# Fitting a nanobody to the helices of an AraC/XylS-type domain

The chemical problem at this site was that greasy and charged groups lay side by side. The target, an HTH araC/xylS-type domain-containing protein from Paenibacillus, presented methionines, leucines and tyrosines among arginines and glutamates. A binder had to cover the nonpolar surface without burying charges that lacked partners.

Target sequence: MTGQSSLRRSIEQSVVPALSARDRFRLVIRYMEDNMGEKLTRQQLAGLLFLHPSYFNRAFKQVYGMSSIQMLRTLRLRRAVQLLEESDHTLEQIAAACGFGEANYFNKVFKERAGQTPGEYRNRMNLNRSVNE

Starting nanobody (VHH): QVQLQESGGGLVQPGGSLRLSCAASGSSFILSDVGWYRQPPGKQREWVATIDFRGETTYADSVKGRFAISRDNAKNTVYLQMNDLKPEDTAVYYCNAGLRSRQSWGQGTQVTVSS

In silico complex, binder last:
């Protein structure tokens, strides 16, 4: 192993220029999913496909209707929802695991996109479970 | 939580087309996977198509090639384009969206395919 993830190696070993842009971008999204806890930059993501960052951003947004950074944020938020439902992790632990860093930033972004704070989300999950008790 | 409203149903002849809309309210739409389901007369609700938050689509075998699901995140709306409609497509069509275990359903829109 050269110290690269198996997903990155798969992208680097692609020899088929006929792969659609969507297929190549799916590998980048898989990389985001596997590495979301790390700091991921636009340059790193474009570099996975050997593309200039500005071209990558334009093409990615054309395919998905959102930027690569917006996609990463969405993936992080969806993982956070999973952890809120399936674990007893603190908001600080979830923020770190999902790549938000600090809990204050996590709270802000989660509320902006989900319409409620992570704590409120978890509380509504608990109320739904106990409604018949 | 997301509130959903379907529209676009109606009466159409076999071979015809309809376009259903599912309008969502609430800020969590962009995070959501959205599905279309249908309940034929006297039968259980069945899955038709799904579009995930990335825009990736999947379809039930019975509608592949005839139906197309799409989403417009700027309008918080999902569409179901139904072509080459058959009498067996007659059903109340529902959309479903939400976050993981927190799912919402619309009220439904009737589609009737009759000669």
């Amino acid at each position: 192993m050269t110290g690269q993830s198996s997903l990155r190696r798969s992208i680097e070993q692609s020899v088929v220029p006929a792969l659609s842009a969507r297929d190549r971008f799916r590998l980048v999204i898989r990389y985001m999913e596997d590495n979301m806890g790390e700091k991921l930059t636009r340059q790193q993501l474009a570099g996975l496909l050997f593309l200039h960052p500005s071209y990558f951003n334009r093409a990615f947004k054309q395919v998905y209707g959102m930027s690569s950074i917006q996609m990463l944020r969405t993936l992080r938020l969806r993982r956070a929802v999973q952890l809120l439902e399936e674990s007893d992790h603190t908001l600080e632990q979830i923020a770190a695991a999902c790549g938000f860093g600090e809990a204050n930033y996590f709270n802000k972004v989660f509320k902006e996109r989900a319409g409620q704070t992570p704590g409120e989300y978890r509380n509504r999950m608990n109320l739904n479970r106990s409604v018949n008790e | 939580q997301v509130q959903l409203q379907e529209s676009g149903g109606g009466l159409v002849q076999p071979g015809g087309s309809l376009r259903l809309s599912c309008a969502a309210s609430g800020s969590s739409f962009i995070l959501s996977d959205v599905g279309w389901y249908r309940q034929p007369p006297g039968k259980q609700r069945e899955w038709v198509a799904t579009i995930d938050f990335r825009g990736e689509t999947t379809y039930a075998d019975s509608v592949k090639g005839r139906f197309a699901i799409s989403r417009d995140n700027a309008k918080n709306t999902v569409y179901l384009q139904m072509n080459d409609l058959k009498p067996e497509d007659t059903a109340v069509y529902y959309c479903n969206a939400g976050l993981r275990s927190r799912q919402s359903w619309g009220q439904g829109t009737q589609v009737t395919v009759s000669s």

Residues are numbered sequentially along each chain, with no antibody numbering scheme. All structures and effects on binding here came from computation, and none was measured. Each mutant was compared with the parent, meaning the best design up to that point.

## Around the three CDR loops

The first mutant carried S32Y in CDR1, where the serine only grazed the target's R78. For this variant, the predicted strength of binding grew, and it became the parent. The tyrosine made little more contact with R78 than the serine had. Elsewhere, binder L99 settled against R78, while binder R100 lost its salt bridge to target E85. The benefit may have come indirectly, through the positioning of neighboring loops, but the contacts did not explain it.

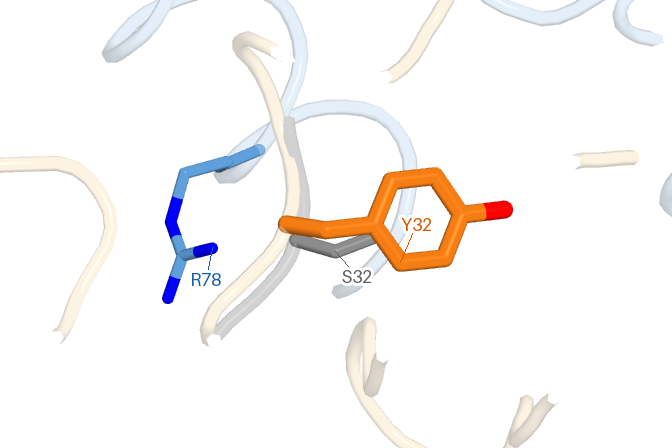
S32Y beside target R78, with the old side chain in gray, the new one in orange and target residues in blue. Dashes in these pictures mark polar contacts in a single prediction; the text counts only contacts that most of the models share.

Next came R54Q in CDR2, where the parent's arginine lay against target I29 and M71. With this swap, modelled engagement was enhanced, and Q54 was kept. The glutamine rested on target Y64 and M71, and in CDR1, binder S27 and I30 picked up contacts with target R113. A neutral amide plausibly suited this partly nonpolar patch better than another positive charge near the target's R22 and R26.

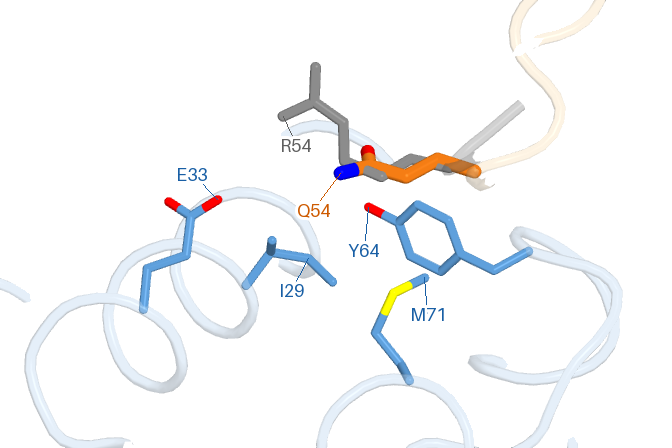
R54Q with target I29, E33, Y64 and M71.

In CDR3, R102G removed an arginine that leaned on target Y121 and M125 while sitting close to the like charge of target R124. This mutant came out as probably looser than the parent and was dropped. Glycine barely reached Y121, M125 or E85, although binder R100 regained its salt bridge to E85. Lost packing or a floppier loop may have outweighed any relief from charge repulsion.

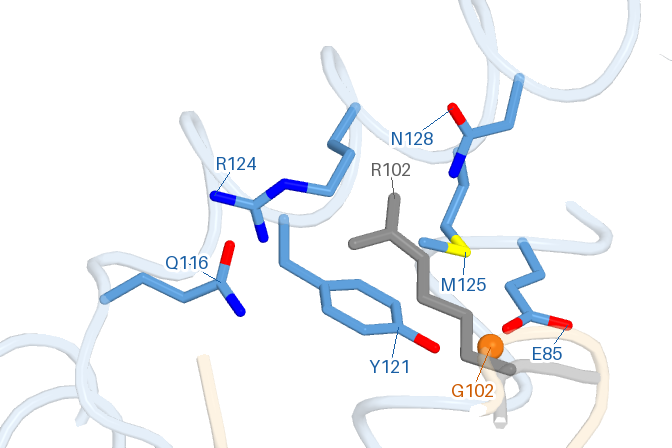
R102G with target E85, Q116, Y121, R124, M125 and N128.

S28F changed a CDR1 serine that sat against target R113 and shared a backbone-to-backbone hydrogen bond with it. Once phenylalanine was in the sequence, predicted affinity was much lower. The ring reached target V81, R113 and A114, but the hydrogen bond disappeared. Binder I30 lost R113, and binder L31 lost both R113 and A114. The bulky ring seemed to gain its contacts by displacing its neighbors, and the parent kept S28.

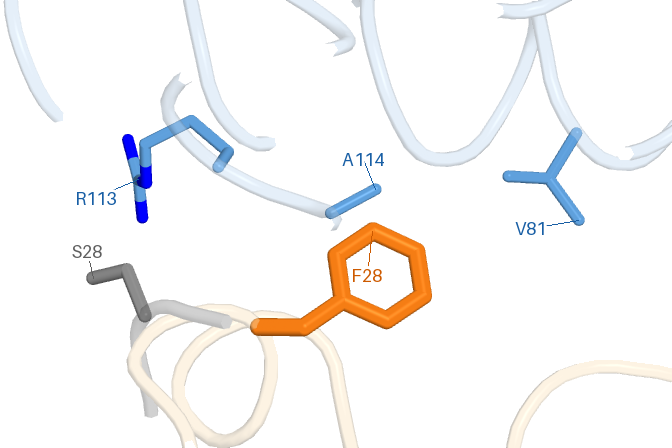
S28F with target V81, R113 and A114.

G55N put a side chain on a CDR2 position that had no steady contact with the target. Computed binding strengthened, and N55 was carried forward. The asparagine hydrogen-bonded to the backbone of target V63 and Y64 and lay against Y64, while the backbone of binder Q54 gained a hydrogen bond to target R22. Backbone groups at the end of a helix often lack partners, and a short amide probably suited them well.

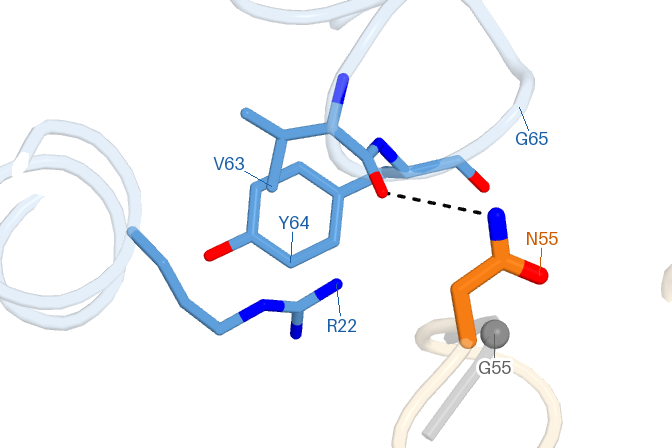
G55N with target R22, V63, Y64 and G65.

## CDR1 and the patch around target L77

Binder L31 nestled among target T74, L77, R113 and A114, with its backbone hydrogen-bonded to target R78. When the binder took on L31N, its predicted engagement was severely impaired, and the swap was discarded. No reliable pose emerged, so there were no new contacts to read. Asparagine is close to leucine in size, which suggested that the trouble lay in placing a polar group where a hydrocarbon had been sheltered.

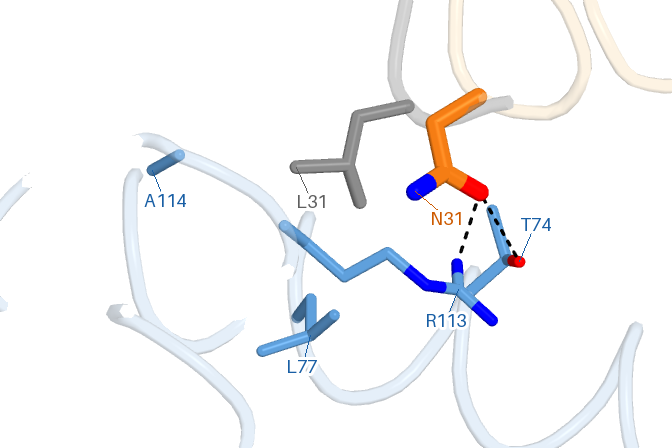
L31N with target T74, L77, R113 and A114.

The following mutant combined L31V, E56D, S101G and R102K. Besides the leucine, it altered E56, which formed salt bridges with target R22 and R26; S101, which hydrogen-bonded to target E85; and R102, which rested on target Y121. It was flagged as probably far looser than the parent and was set aside. The model could not place it with confidence. Valine and aspartate preserve the chemistry of leucine and glutamate but have less reach, which may have mattered, though no single swap could be blamed.

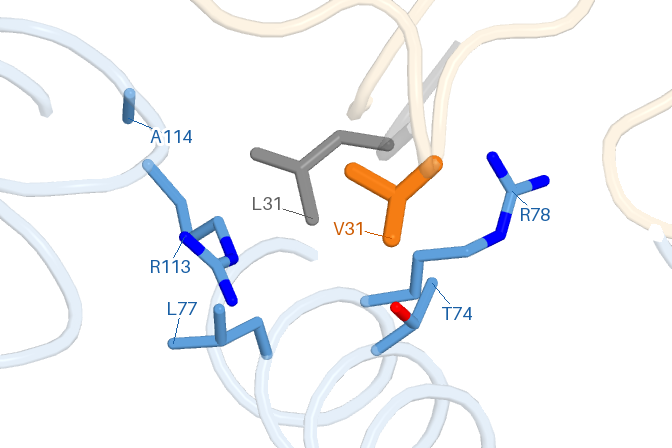
L31V laid onto the parent's pose, with target T74, L77, R78, R113 and A114.

G26L, L31R, F53Y and R102L were then tried together. In the parent, G26 skimmed target A114 and G115, F53 covered target M71, T74, L75 and R78, and L31 and R102 sat as before. With these swaps in, expected affinity was far lower, and the parent stayed. Again the binding geometry was uncertain. An arginine at 31 would have brought positive charge between the target's R78 and R113, and tyrosine would have added a hydroxyl to a largely nonpolar contact. Either was a plausible liability, but neither was isolated.

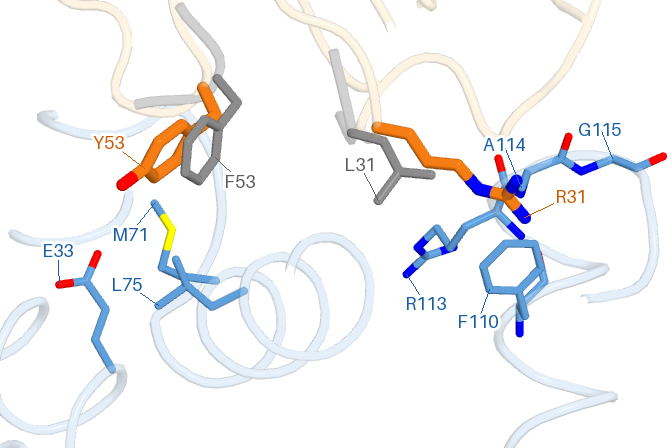
F53Y and L31R laid onto the parent's pose, with target E33, M71, L75, F110, R113, A114 and G115.

## CDR3 near target E85, and CDR1 near target R113

R102S returned to the binder arginine that touched target Y121 and lay near target R124. For this variant, the predicted strength of binding held about level, so the parent was unchanged. Serine contacted Y121 and M125 without the charge clash, while binder L31 lost touch with target T74. Position 102 apparently did not need a long or positive side chain. The poorer prediction for glycine may have reflected having no side chain at all.

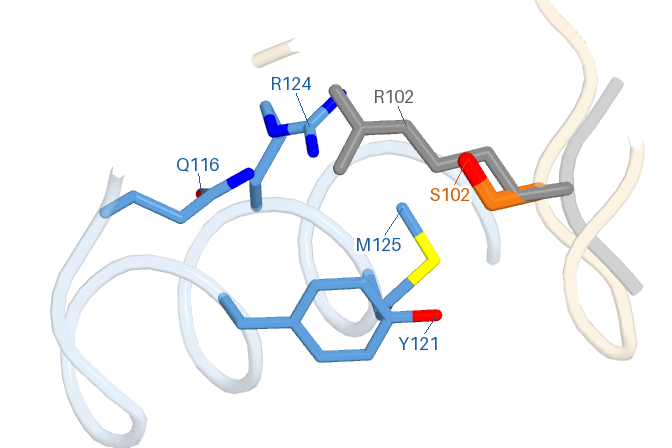
R102S with target Q116, Y121, R124 and M125.

The same R102S swap next appeared alongside F29I, D52T and S101R. Neither F29 nor D52 had a steady target contact, and S101 hydrogen-bonded to target E85. With this set, modelled engagement was enhanced, and all four swaps entered the parent. I29 and T52 still made no steady contact, and S102 only brushed target E85, Y121 and R124. R101 lay against E85 and hydrogen-bonded to it through its backbone, although it also approached the like charge of target R129.

Since R102S alone had been neutral, the gain presumably needed at least one of the other swaps. Moving the positive charge toward E85 was one possibility, and subtle changes in loop shape were another.

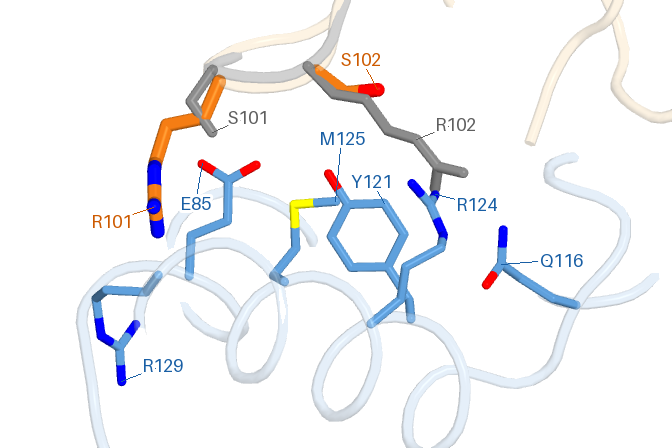
R102S and S101R with target E85, Q116, Y121, R124, M125 and R129.

S28G stripped the side chain from the CDR1 serine that touched target R113 and bonded to its backbone. The mutant was predicted to be about indistinguishable from the parent and was not adopted. Glycine gave up the packing but preserved the backbone hydrogen bond. Taken with S28F, this suggested that the position mainly had to let the two backbones approach each other.

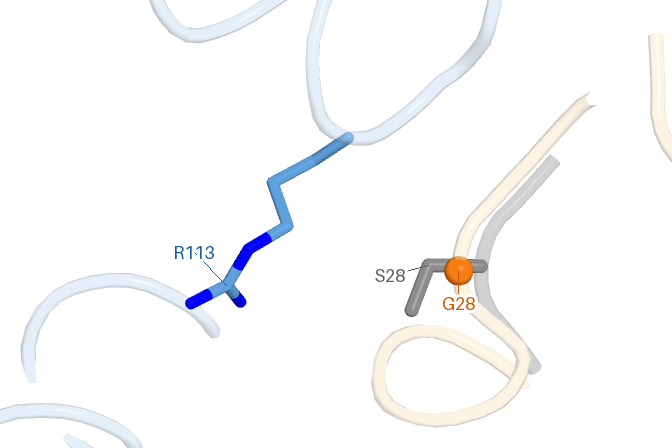
S28G with target R113.

R100G removed a CDR3 arginine that lay across target V81 and Q82 and formed salt bridges with target E85 and E86. Once glycine was in place, computed affinity was essentially unchanged, and the parent retained R100. G100 hardly touched V81 or E85, and binder L99 lost its contact with target R78. Exposed salt bridges can contribute little overall, because forming them costs hydration and side-chain freedom. That may be why so well-connected a residue appeared dispensable.

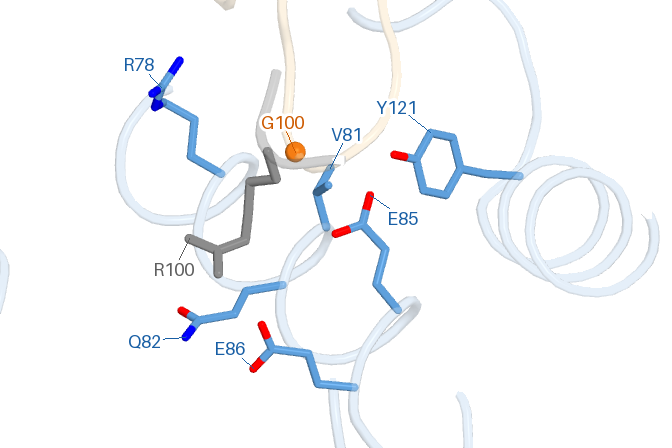
R100G with target R78, V81, Q82, E85, E86 and Y121.

Another mutant joined R100Y to three CDR1 swaps, S28D, I30T and Y32D. In the parent, R100 paired with target E85 and E86, S28 and I30 both met target R113, I30 also touched target M66, and Y32 grazed target R78. Predicted binding strength shrank sharply, and nothing was carried forward. There was no trustworthy pose to interpret. Given the R100G result, losing the salt bridges seemed an unlikely sole cause. A more polar CDR1 or a poorly fitting tyrosine could have been responsible.

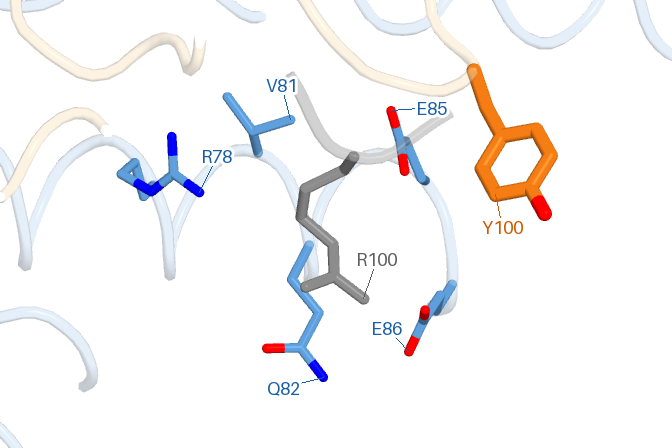
R100Y laid onto the parent's pose, with target R78, V81, Q82, E85 and E86.

## CDR2 and the surface around target M71

F53Q replaced the binder ring that spread over target M71, T74, L75 and R78. With glutamine there, expected engagement was impaired, so F53 stayed. Q53 held on to R78 alone, and binder I30 and L31 lost contact with target R113 and T74, respectively. A flexible polar side chain was probably a poor cover for methionine and leucine, and the ring may also have helped seat CDR1.

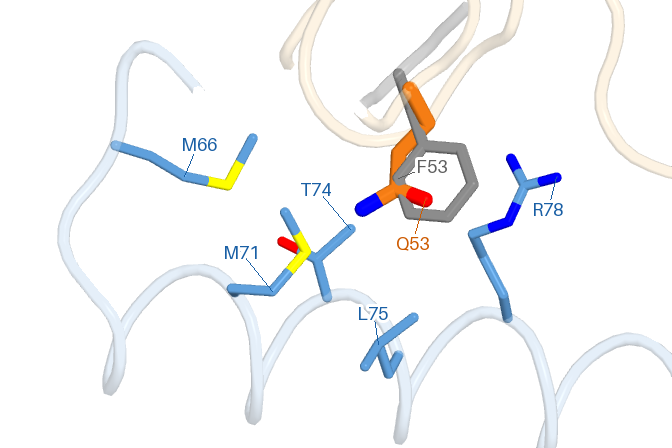
F53Q with target M66, M71, T74, L75 and R78.

T52D and N55G, both returns to the starting residues, were combined with G98K and R100G. T52 had no steady contact, N55 bonded to the backbone of target V63 and touched Y64, G98 grazed target R78, and R100 paired with target E85 and E86. This mutant was flagged as probably on a par with the parent, which was retained.

D52 stayed clear of the target, K98 barely met R78, and both glycines made only glancing contacts. However, binder R101 gained a salt bridge to E85, and the backbones of binder L99 and Q1 found hydrogen bonds to target Y121 and G115. These may have offset the losses, so the earlier benefit of N55 did not appear indispensable in every context.

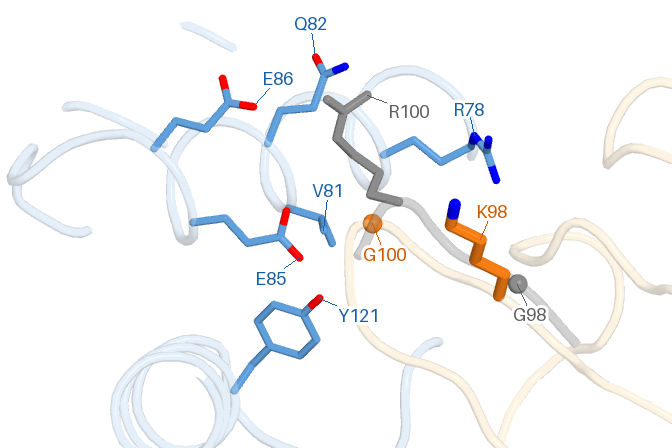
R100G and G98K with target R78, V81, Q82, E85, E86 and Y121.

S28N, F53L, E56T and S102P also came as a group. In the parent, S28 bonded to the backbone of target R113, F53 covered the M71 patch, E56 paired with target R22 and R26, and S102 lightly touched the target near Y121. With these swaps in the sequence, predicted affinity was much lower, and the mutant was dropped.

N28 preserved the backbone bond, and L53 touched everything the ring had, plus target M66. Neither T56 nor P102 made steady contact, and binder I30, L31 and Q54 each lost some packing. The missing salt bridges at 56 were a reasonable suspect, but proline could have distorted CDR3, and leucine may have fitted less snugly than its contacts implied.

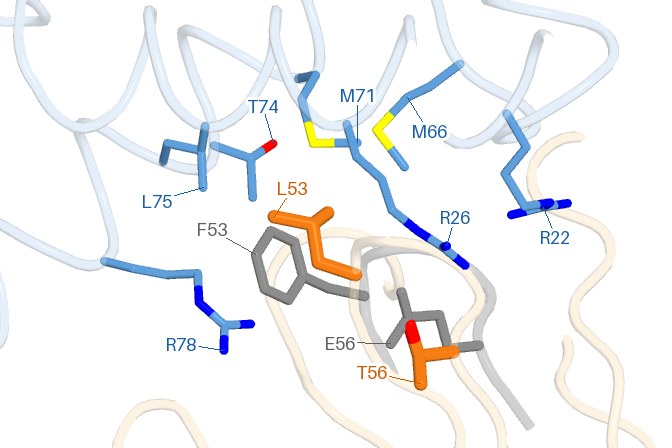
F53L and E56T with target R22, R26, M66, M71, T74, L75 and R78.

## The whole interface

The best design overall carried F29I, S32Y, D52T, R54Q, G55N, S101R and R102S. It was predicted to bind far better than the starting nanobody, and its interface was modelled with confidence.

Final sequence: QVQLQESGGGLVQPGGSLRLSCAASGSSIILYDVGWYRQPPGKQREWVATITFQNETTYADSVKGRFAISRDNAKNTVYLQMNDLKPEDTAVYYCNAGLRRSQSWGQGTQVTVSS

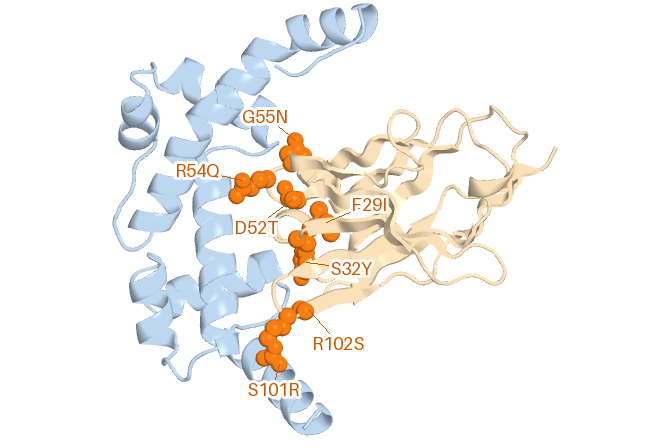
The final complex, with the target in pale blue, the binder in pale orange and side chains that differ from the start as orange spheres.

The predictions favored a nonpolar center, with binder L31 against target T74, L77, R113 and A114, and binder F53 over target M71, T74, L75 and R78. Every mutant that changed either residue fared worse, although only L31N and F53Q were tested alone. Beside this center, they favored serine or glycine at binder position 28, leaving room for the backbone bond to target R113, and neutral amides at 54 and 55 near target Y64.

The best design also kept acids facing the target's arginines, with D33 at R78 and E56 at R22 and R26, though neither was tested by itself. CDR3 was more forgiving, accepting glycine at 100 and serine at 102. What the predictions argued against was polar side chains at 31 or 53, a bulky ring at 28 and, less strongly, glycine at 102.